Antibody variants against the phosphodiesterase delta subunit

The surface this antibody covers is a stretch of beta sheet, with a polar loop on one side and a more hydrophobic edge on the other. It belongs to retinal rod rhodopsin-sensitive cGMP 3',5'-cyclic phosphodiesterase subunit delta. Nothing here is measured in a lab: structures and outcomes alike are computed predictions.

Target sequence: MSSDEDRAKEILKGFKLNWMNLRDAETGKVLWQGTEDLSLPGVEHEARVPKKILKCKAVSRELNFSSVEKLEKFRLEQKVFFKEWFFEFGFVIPNSTNTWQSLIEAAPESQMMPANVLTGNVVIETKFFDDDLHVSTSRVRLFYV

Starting antibody Fv: VH: QVQLQESGPGLVKPSETLSLTCTVSGFSISDYSLHWVRQAPGKGLEWLGVITSDEDTEYNTPFTSRLTISVDTSKNQFSLKLSSVTAADTAVYYCARFSLVEPPHWGQGTLVTVSS VL: EIVLTQSPDFQSVTPKEKVTITCRASQSGGGFLHWYQQKPDQSPKLLIKHASKLESGIPSRFSGSGSGTDFTLTINSLEAEDAATYYCQQLGLFYSTFGQGTKLEIK

Structure prediction before any mutation:
């Protein structure tokens, strides 16, 4: 067992996603809110989002998280179909709680598919890293309501 | 096309309320977050607060007890009221539309002087 | 609250030289970093959005870099019209803050 695997387990043990908001990035109106820890690996999470989110040019995401461990360069890689997004928070103070705002710009292809085709068929895969160290992978399946 | 214009008195007496209106055109204020920023003579930009499309407000911490931002959707206007002003509140006041996705739009600014 | 600290406060620069201005945020994750130019008696003008994306109509001599808490505005070959005060801004949906400003003068 490598020291990298031990470090990743230690980081994950001390990490918690406390809440998340999704908002229309132009208006600031709330589209979705959740308090379940969607970052937990080992299960496929589910989220029900309003159909109107598919019409947004961009979505603003607020992530509130706590970390016992210091992170040198906290970042996420997220993938849906063939599209990837990369988000960097940076340095995380040990035993801190932080709110992280990210901008998620829509792919043109996703705006051309109807909600009834997409619902239950979209899985967001999220990889959590500290710099080059892979900490965890989680999955969320979307339902458009 | 998108325009914002500040209006209001250029002179306000100490201890009174500074009141400004921003009239916007080229967009509906119900679709955007709208901000007030000020700049004292020879000083930097200071963010005062925002009103969202849902009419929620957030104010910069030093101003939470004195500042009110409000909106009148029927007139496509939003307003600033700053109570109990002193000479330290003398500044050029800007209204602005900031967006995470679209270019920002600033008003031209209006100088408000606090003096006896 | 996030505080933005720019460096330097003031710089006198020879034309054609490279200029670097830094902006340090007291913490990460609070919003998106923009750079503005302001000339006397004018409203601020956006140069760079999202740390590194050049705004339309802005000359390519301007560039931005950085992430997390440390950000840089660079002017690769300074021109006389670049004499101005420069501000970093952190912008979120419900929040904005500005750095204290950096004044550039031309020798």
């Amino acid at each position: 067992m490598s020291s990298d695997e031990d470090r990743a387990k230690e980081i994950l043990k001390g990490f918690k996603l406390n809440w998340m908001n999704l908002r229309d990035a132009e208006t600031g109106k709330v589209l979705w809110q959740g308090t379940e820890d969607l970052s937990l690996p080992g299960v496929e999470h589910e989220a029900r989002v309003p159909k109107k989110i598919l019409k947004c040019k961009a979505v603003s995401r607020e992530l509130n998280f706590s970390s016992v461990e210091k992170l040198e360069k906290f970042r996420l890689e997220q993938k849906v179909f063939f599209k990837e997004w990369f988000f960097e928070f940076g340095f995380v103070i040990p035993n801190s709680t932080n709110t992280w705002q990210s901008l998620i710009e829509a792919a043109p292809e996703s705006q051309m598919m109807p909600a009834n085709v997409l619902t239950g068929n979209v899985v967001i895969e999220t990889k959590f890293f500290d710099d080059d160290l892979h900490v965890s992978t989680s999955r969320v399946r979307l339902f458009y309501v | 096309q998108v325009q914002l214009q500040e209006s209001g008195p250029g002179l306000v007496k100490p201890s009174e309320t500074l009141s400004l209106t921003c009239t916007v055109s080229g967009f509906s204020i119900s679709d955007y977050s709208l901000h007030w920023v000020r700049q004292a003579p020879g000083k930097g930009l200071e963010w005062l607060g925002v009103i969202t499309s849902d009419e929620d407000t957030e104010y910069n911490t030093p101003f939470t007890s004195r500042l009110t931002i409000s909106v009148d959707t029927s007139k496509n206007q939003f307003s600033l009221k700053l109570s109990s002003v002193t000479a330290a509140d003398t500044a050029v006041y800007y209204c602005a539309r900031f967006s995470l996705v679209e270019p920002p739009h600033w008003g031209q600014g209006t100088l408000v002087t606090v003096s006896s | 609250e996030i505080v933005l600290t720019q460096s330097p406060d003031f710089q006198s620069v020879t034309p054609k030289e490279k200029v670097t201005i830094t902006c340090r945020a007291s913490q990460s994750g609070g919003g998106f970093l923009h750079w503005y130019q302001q000339k006397p008696d004018q409203s601020p003008k956006l140069l760079i959005k999202h740390a590194s994306k050049l705004e339309s109509g802005i000359p390519s001599r301007f560039s931005g870099s950085g992430s997390g808490t440390d950000f840089t505005l660079t002017i690769n070959s300074l021109e006389a019209e670049d004499a101005a005060t420069y501000y970093c801004q952190q912008l979120g949906l419900f929040y904005s803050t500005f750095g204290q400003g950096t004044k550039l003068e031309i020798k």

Antibody residues are marked HC (heavy chain) or LC (light chain) and numbered sequentially along each chain. Unmarked residues belong to the target. At the start, HC Ser53 hydrogen-bonds to the Thr27 backbone, HC Leu100 and HC Val101 rest on Leu103, and HC Glu102 lies near Glu26. The light chain reaches from Arg23 across Gln101 to Phe89. Each round modifies the reference, the best design so far, and is compared with it.

Round 1 changes HC Asp54 to Phe and LC Ser28 to Phe, and is expected to reduce affinity sharply. The aspartate only grazes Lys29, while the serine lies against Phe89 and hydrogen-bonds to its backbone. A phenyl ring cannot make that bond, but the variant has no reliable predicted structure, so the cause is uncertain.

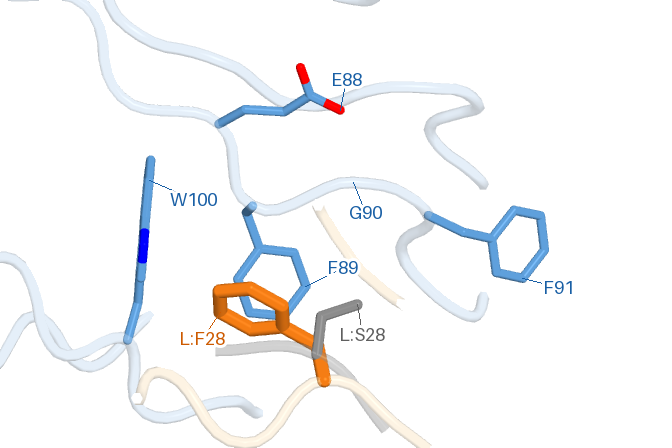
LC Ser28 to Phe is shown near target Glu88, Phe89 and Phe91, with the old side chain gray, the new one orange and target residues blue. Here and below, any dashes link polar atoms that lie close in one sampled model; some don't hold up in repeat predictions, and the text doesn't count them.

Round 2, HC Leu100 to Arg with LC Gly30 to Asp, underperforms badly in silico. The leucine makes a hydrophobic contact with Leu103, and the glycine skims Thr99 and Gln101. Charges may be costly to bury here, though the variant cannot be placed on the target with confidence.

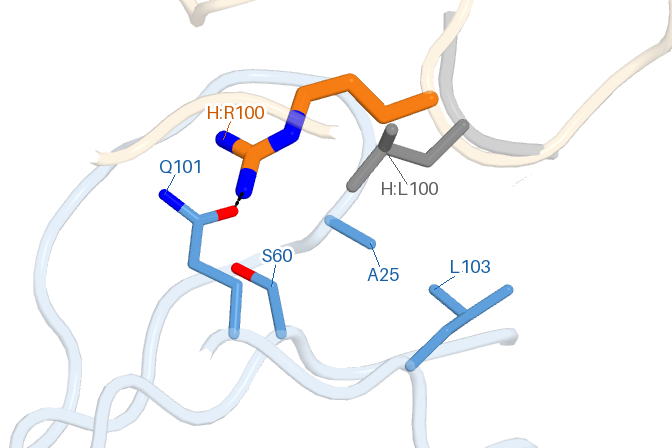
HC Leu100 to Arg is shown with target Ala25, Ser60, Gln101 and Leu103.

In round 3, HC Ser53 to Gln and HC Asp54 to Trp are predicted to destabilize the complex greatly. Both enlarge CDR-H2 beside Thr27 and Lys29, where the small serine reaches the target backbone. Crowding is plausible, but no dependable binding arrangement emerges to confirm it.

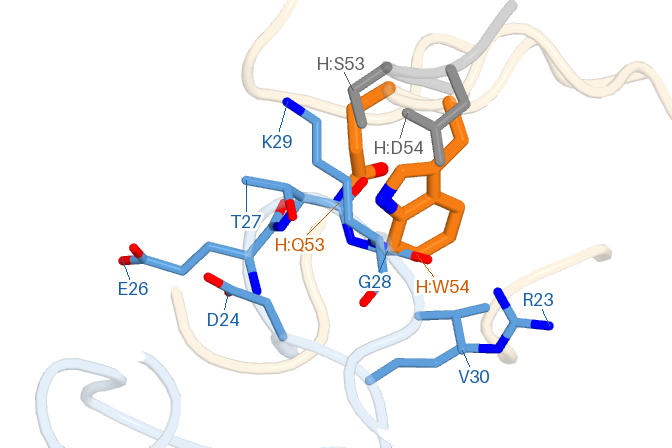
HC Ser53 to Gln and HC Asp54 to Trp are laid onto the reference pose beside target Thr27, Gly28 and Lys29.

Round 4 pairs HC Ser30 to Ala with HC Leu100 to Ser, and is expected to hurt severely. The variant's placement is again uncertain. HC Ser30 has no steady target contact, so suspicion falls on losing the leucine against Leu103, although that replacement is not tested alone.

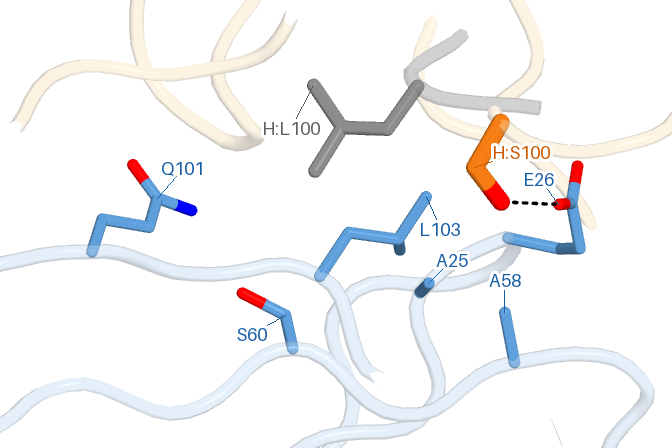
HC Leu100 to Ser is shown near target Ala58, Gln101 and Leu103.

Round 5 combines HC Glu58 to Tyr, LC Gly92 to His and LC Phe94 to Thr, and outperforms the reference in silico by a wide margin. Where the glutamate has no steady partner, the tyrosine hydrogen-bonds to Arg23. In CDR-L3, the histidine rests against Gln101, which glycine hardly reaches, and the threonine gives up most of the phenylalanine's contact with Arg23.

Elsewhere, HC Ser33 and HC Thr52 gain contacts along Glu26 to Gly28, while a few others lapse, including the LC Gly29 backbone bond to Gln101. A better fit to the polar loop may explain the gain, but no single replacement can take the credit. All three carry forward.

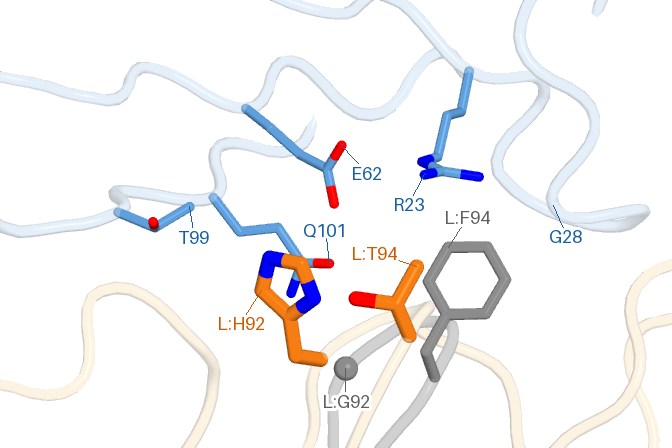
LC Gly92 to His and LC Phe94 to Thr are shown with target Arg23, Glu62 and Gln101.

Round 6, HC Asp54 to Glu with LC Gly29 to Leu, is expected to reduce affinity. Either acid lies against Lys29, while the leucine loses glycine's faint contact with Thr99. The cost may be indirect, since HC Tyr58 loses its bond to Arg23, HC Ser33 its bond to Glu26, and HC Thr52 its contact with Gly28.

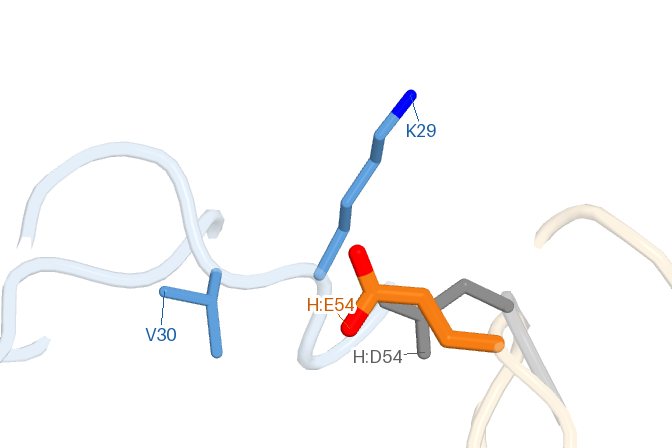
HC Asp54 to Glu is shown beside target Lys29 and Val30.

In round 7, HC Ser33 to Leu and LC Gly29 to Phe are predicted to stabilize the complex. The CDR-H1 leucine keeps the backbone bond to Glu26 and trades serine's bond to Thr27 for packing against Thr27 and Gly28. The phenylalanine only brushes Phe89 and Thr99, and LC Gly30 loses a backbone bond to Gln101. The added packing seems to outweigh the lost bonds, and this variant becomes the reference.

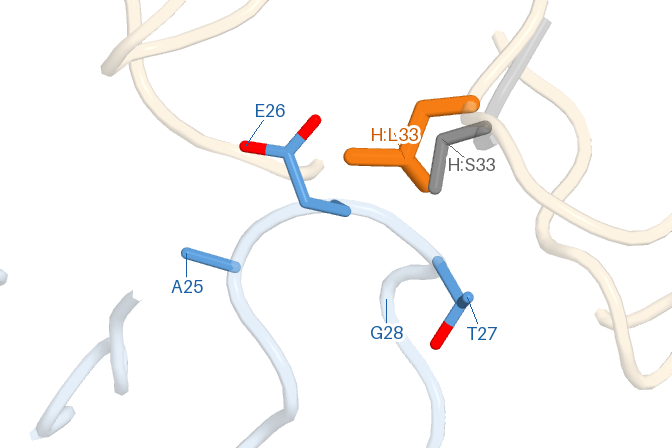
HC Ser33 to Leu is shown with target Glu26, Thr27 and Gly28.

Round 8 changes HC Glu102 to Lys and LC Gln27 to Met, and is expected to enhance affinity. In CDR-H3, a negative charge close to the negative Glu26 gives way to a salt bridge. The methionine touches Ile93 lightly, as glutamine does, and also skims Thr97 and Asn98. Charge reversal is the likelier explanation, though it is not isolated. Both replacements are kept.

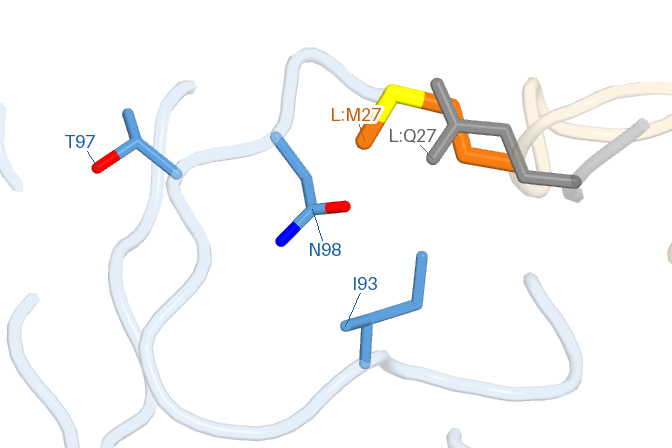
LC Gln27 to Met is shown near target Ile93, Thr97 and Asn98.

Round 9, HC Tyr32 to Arg with HC Ser53 to His, underperforms in silico. The arginine turns a marginal contact with Glu26 into a salt bridge. The histidine still lies against Thr27 but loses serine's hydrogen bonds to it, and the contacts of HC Asp54 with Lys29 and HC Tyr58 with Arg23 also disappear. The new charge pair apparently cannot make up for a looser hold on the loop.

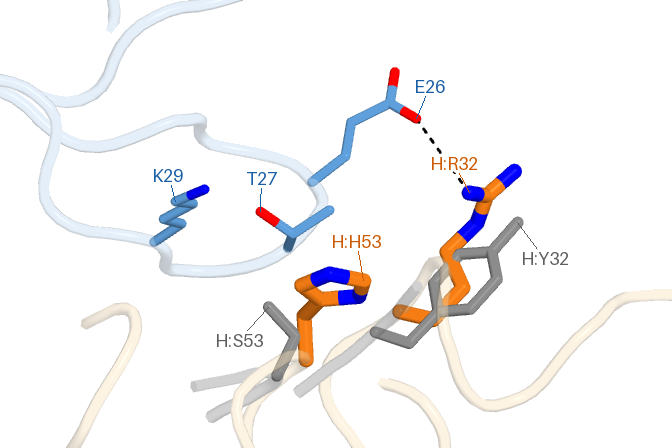
HC Tyr32 to Arg and HC Ser53 to His are shown with target Glu26, Thr27 and Lys29.

Round 10 brings HC Asp31 to Tyr, HC Tyr32 to Arg and LC Phe32 to Tyr, which together are expected to hurt greatly. HC position 31 stays peripheral, and the arginine again pairs with Glu26. LC Tyr32 adds a bond to the Leu103 backbone but loses phenylalanine's packing against Gln101. HC Leu100 and LC Leu91 also let go of Gln101, although LC Gly30 regains its backbone bond there. Poorer coverage of Gln101 may be responsible, or the arginine may carry a cost of its own.

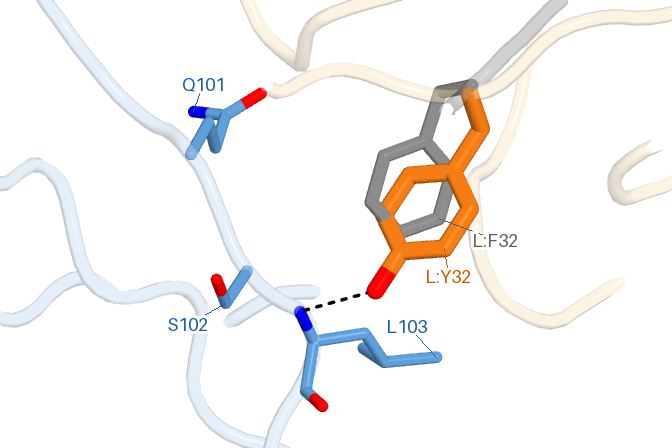
LC Phe32 to Tyr is shown beside target Gln101, Ser102 and Leu103.

In round 11, HC Asp31 to Thr and LC Gly30 to Tyr are predicted to destabilize the complex strongly. Both positions touch the target only lightly, before and after. HC Val101 gains contact with Glu26, but HC Leu100 loses Gln101 and HC Lys102 comes near the positive Lys57. These shifts do not clearly explain so large a drop.

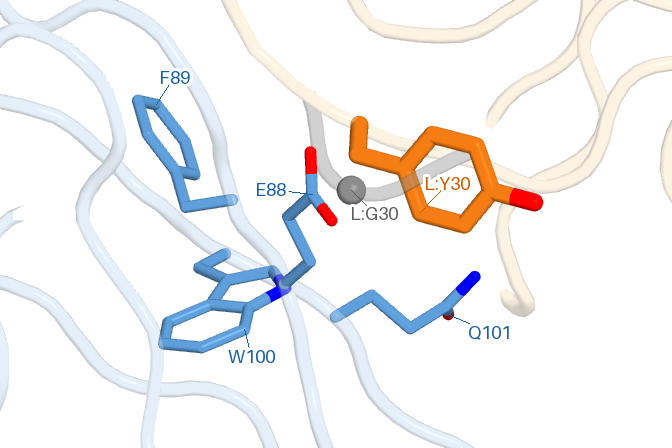
LC Gly30 to Tyr is shown with target Glu88, Phe89, Trp100 and Gln101.

Round 12, HC Leu33 to Tyr with LC Phe29 to Asn, is expected to reduce affinity steeply. The tyrosine keeps leucine's packing and adds hydrogen bonds to Arg23 and the Gly28 backbone, while the asparagine loses phenylalanine's faint contacts. However, HC Tyr58 loses Arg23 and LC Leu93 loses Ala25, so the new ring may be displacing existing partners.

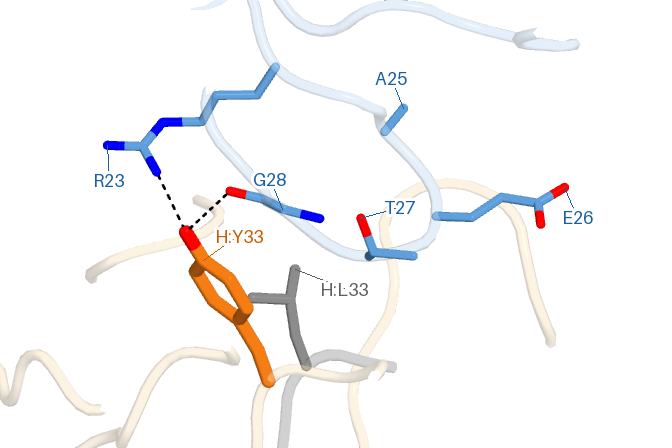
HC Leu33 to Tyr is shown near target Arg23, Thr27 and Gly28.

Round 13 combines HC Ser53 to Arg, LC Leu93 to Tyr and LC Thr94 to Glu, and underperforms heavily in silico. The tyrosine extends leucine's packing to Gly28 and bonds to the Ala25 backbone, but the backbone bond to Gln101 is lost. The glutamate turns a light touch on Arg23 into a salt bridge. Meanwhile, the arginine forfeits serine's bonds to Thr27, and HC Leu33 and HC Asp54 lose their packing along the loop, which may outweigh the gains.

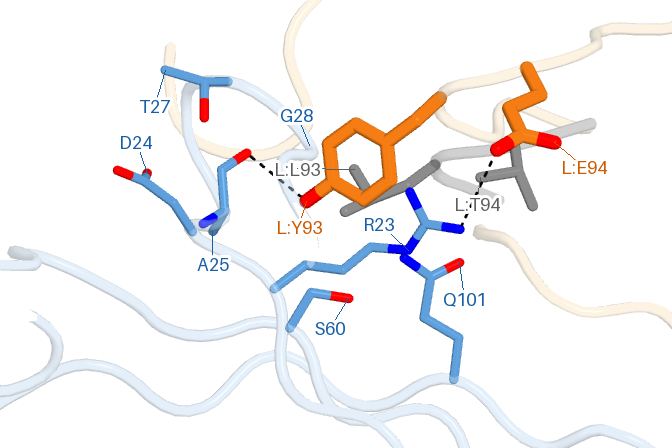
LC Leu93 to Tyr and LC Thr94 to Glu are shown with target Arg23, Ala25, Gly28 and Gln101.

Round 14 changes HC Val101 to Ile, HC Lys102 to Arg and LC Met27 to Gln, and leaves predicted affinity about the same. The isoleucine reaches beyond Leu103 to Glu26 and Ala58, the arginine keeps the Glu26 salt bridge but approaches Lys57, and the glutamine exchanges light contacts for a hydrogen bond to Asn98. These positions may tolerate similar side chains, or the effects may cancel. The reference stands.

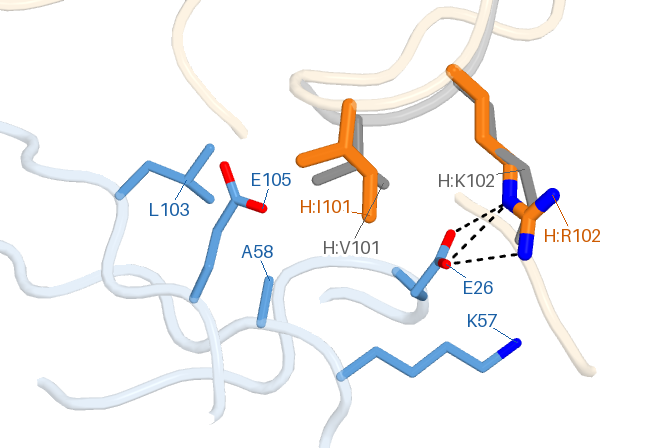
HC Val101 to Ile and HC Lys102 to Arg are shown with target Glu26, Lys57, Ala58 and Leu103.

The best design overall comes from round 8. It carries HC Leu33, HC Tyr58, HC Lys102, LC Met27, LC Phe29, LC His92 and LC Thr94, has a confidently modelled interface, and far outperforms the start in silico.

Final sequence: VH: QVQLQESGPGLVKPSETLSLTCTVSGFSISDYLLHWVRQAPGKGLEWLGVITSDEDTYYNTPFTSRLTISVDTSKNQFSLKLSSVTAADTAVYYCARFSLVKPPHWGQGTLVTVSS VL: EIVLTQSPDFQSVTPKEKVTITCRASMSFGGFLHWYQQKPDQSPKLLIKHASKLESGIPSRFSGSGSGTDFTLTINSLEAEDAATYYCQQLHLTYSTFGQGTKLEIK

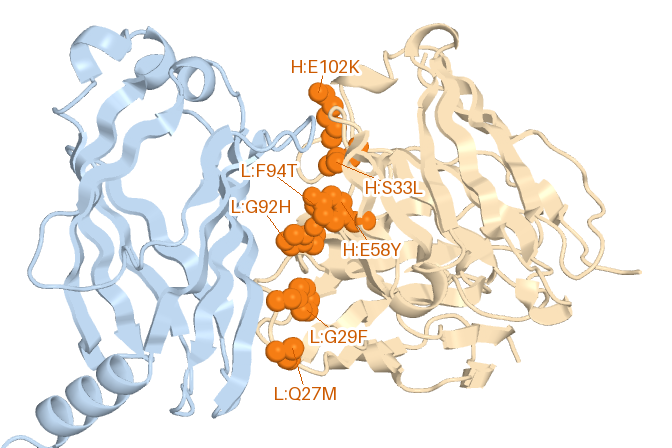
The whole final complex is shown with the target pale blue, the antibody pale orange and the side chains that differ from the start as orange spheres.

The predictions favor a binder that fits closely along the loop from Glu26 to Lys29. That means a small hydrogen-bonding serine at HC 53, leucine at HC 33, aspartate at HC 54 and a positive side chain at HC 102 facing Glu26, with tyrosine at HC 58 bonding to nearby Arg23. On the sheet, they favor covering Gln101 and Leu103 with aliphatic residues at HC 100 and HC 101, phenylalanine at LC 32 and histidine at LC 92. LC Leu93 spans Arg23, Ala25 and Ser60, and the small LC Ser28 meets the Phe89 edge.

The predictions disfavor variants with bulky residues at HC 53, HC 54, LC 28 or LC 30, a polar or charged residue at HC 100, or new hydrogen bonds and salt bridges gained at the expense of existing contacts. Because every round changes several residues at once, each positional preference remains an inference.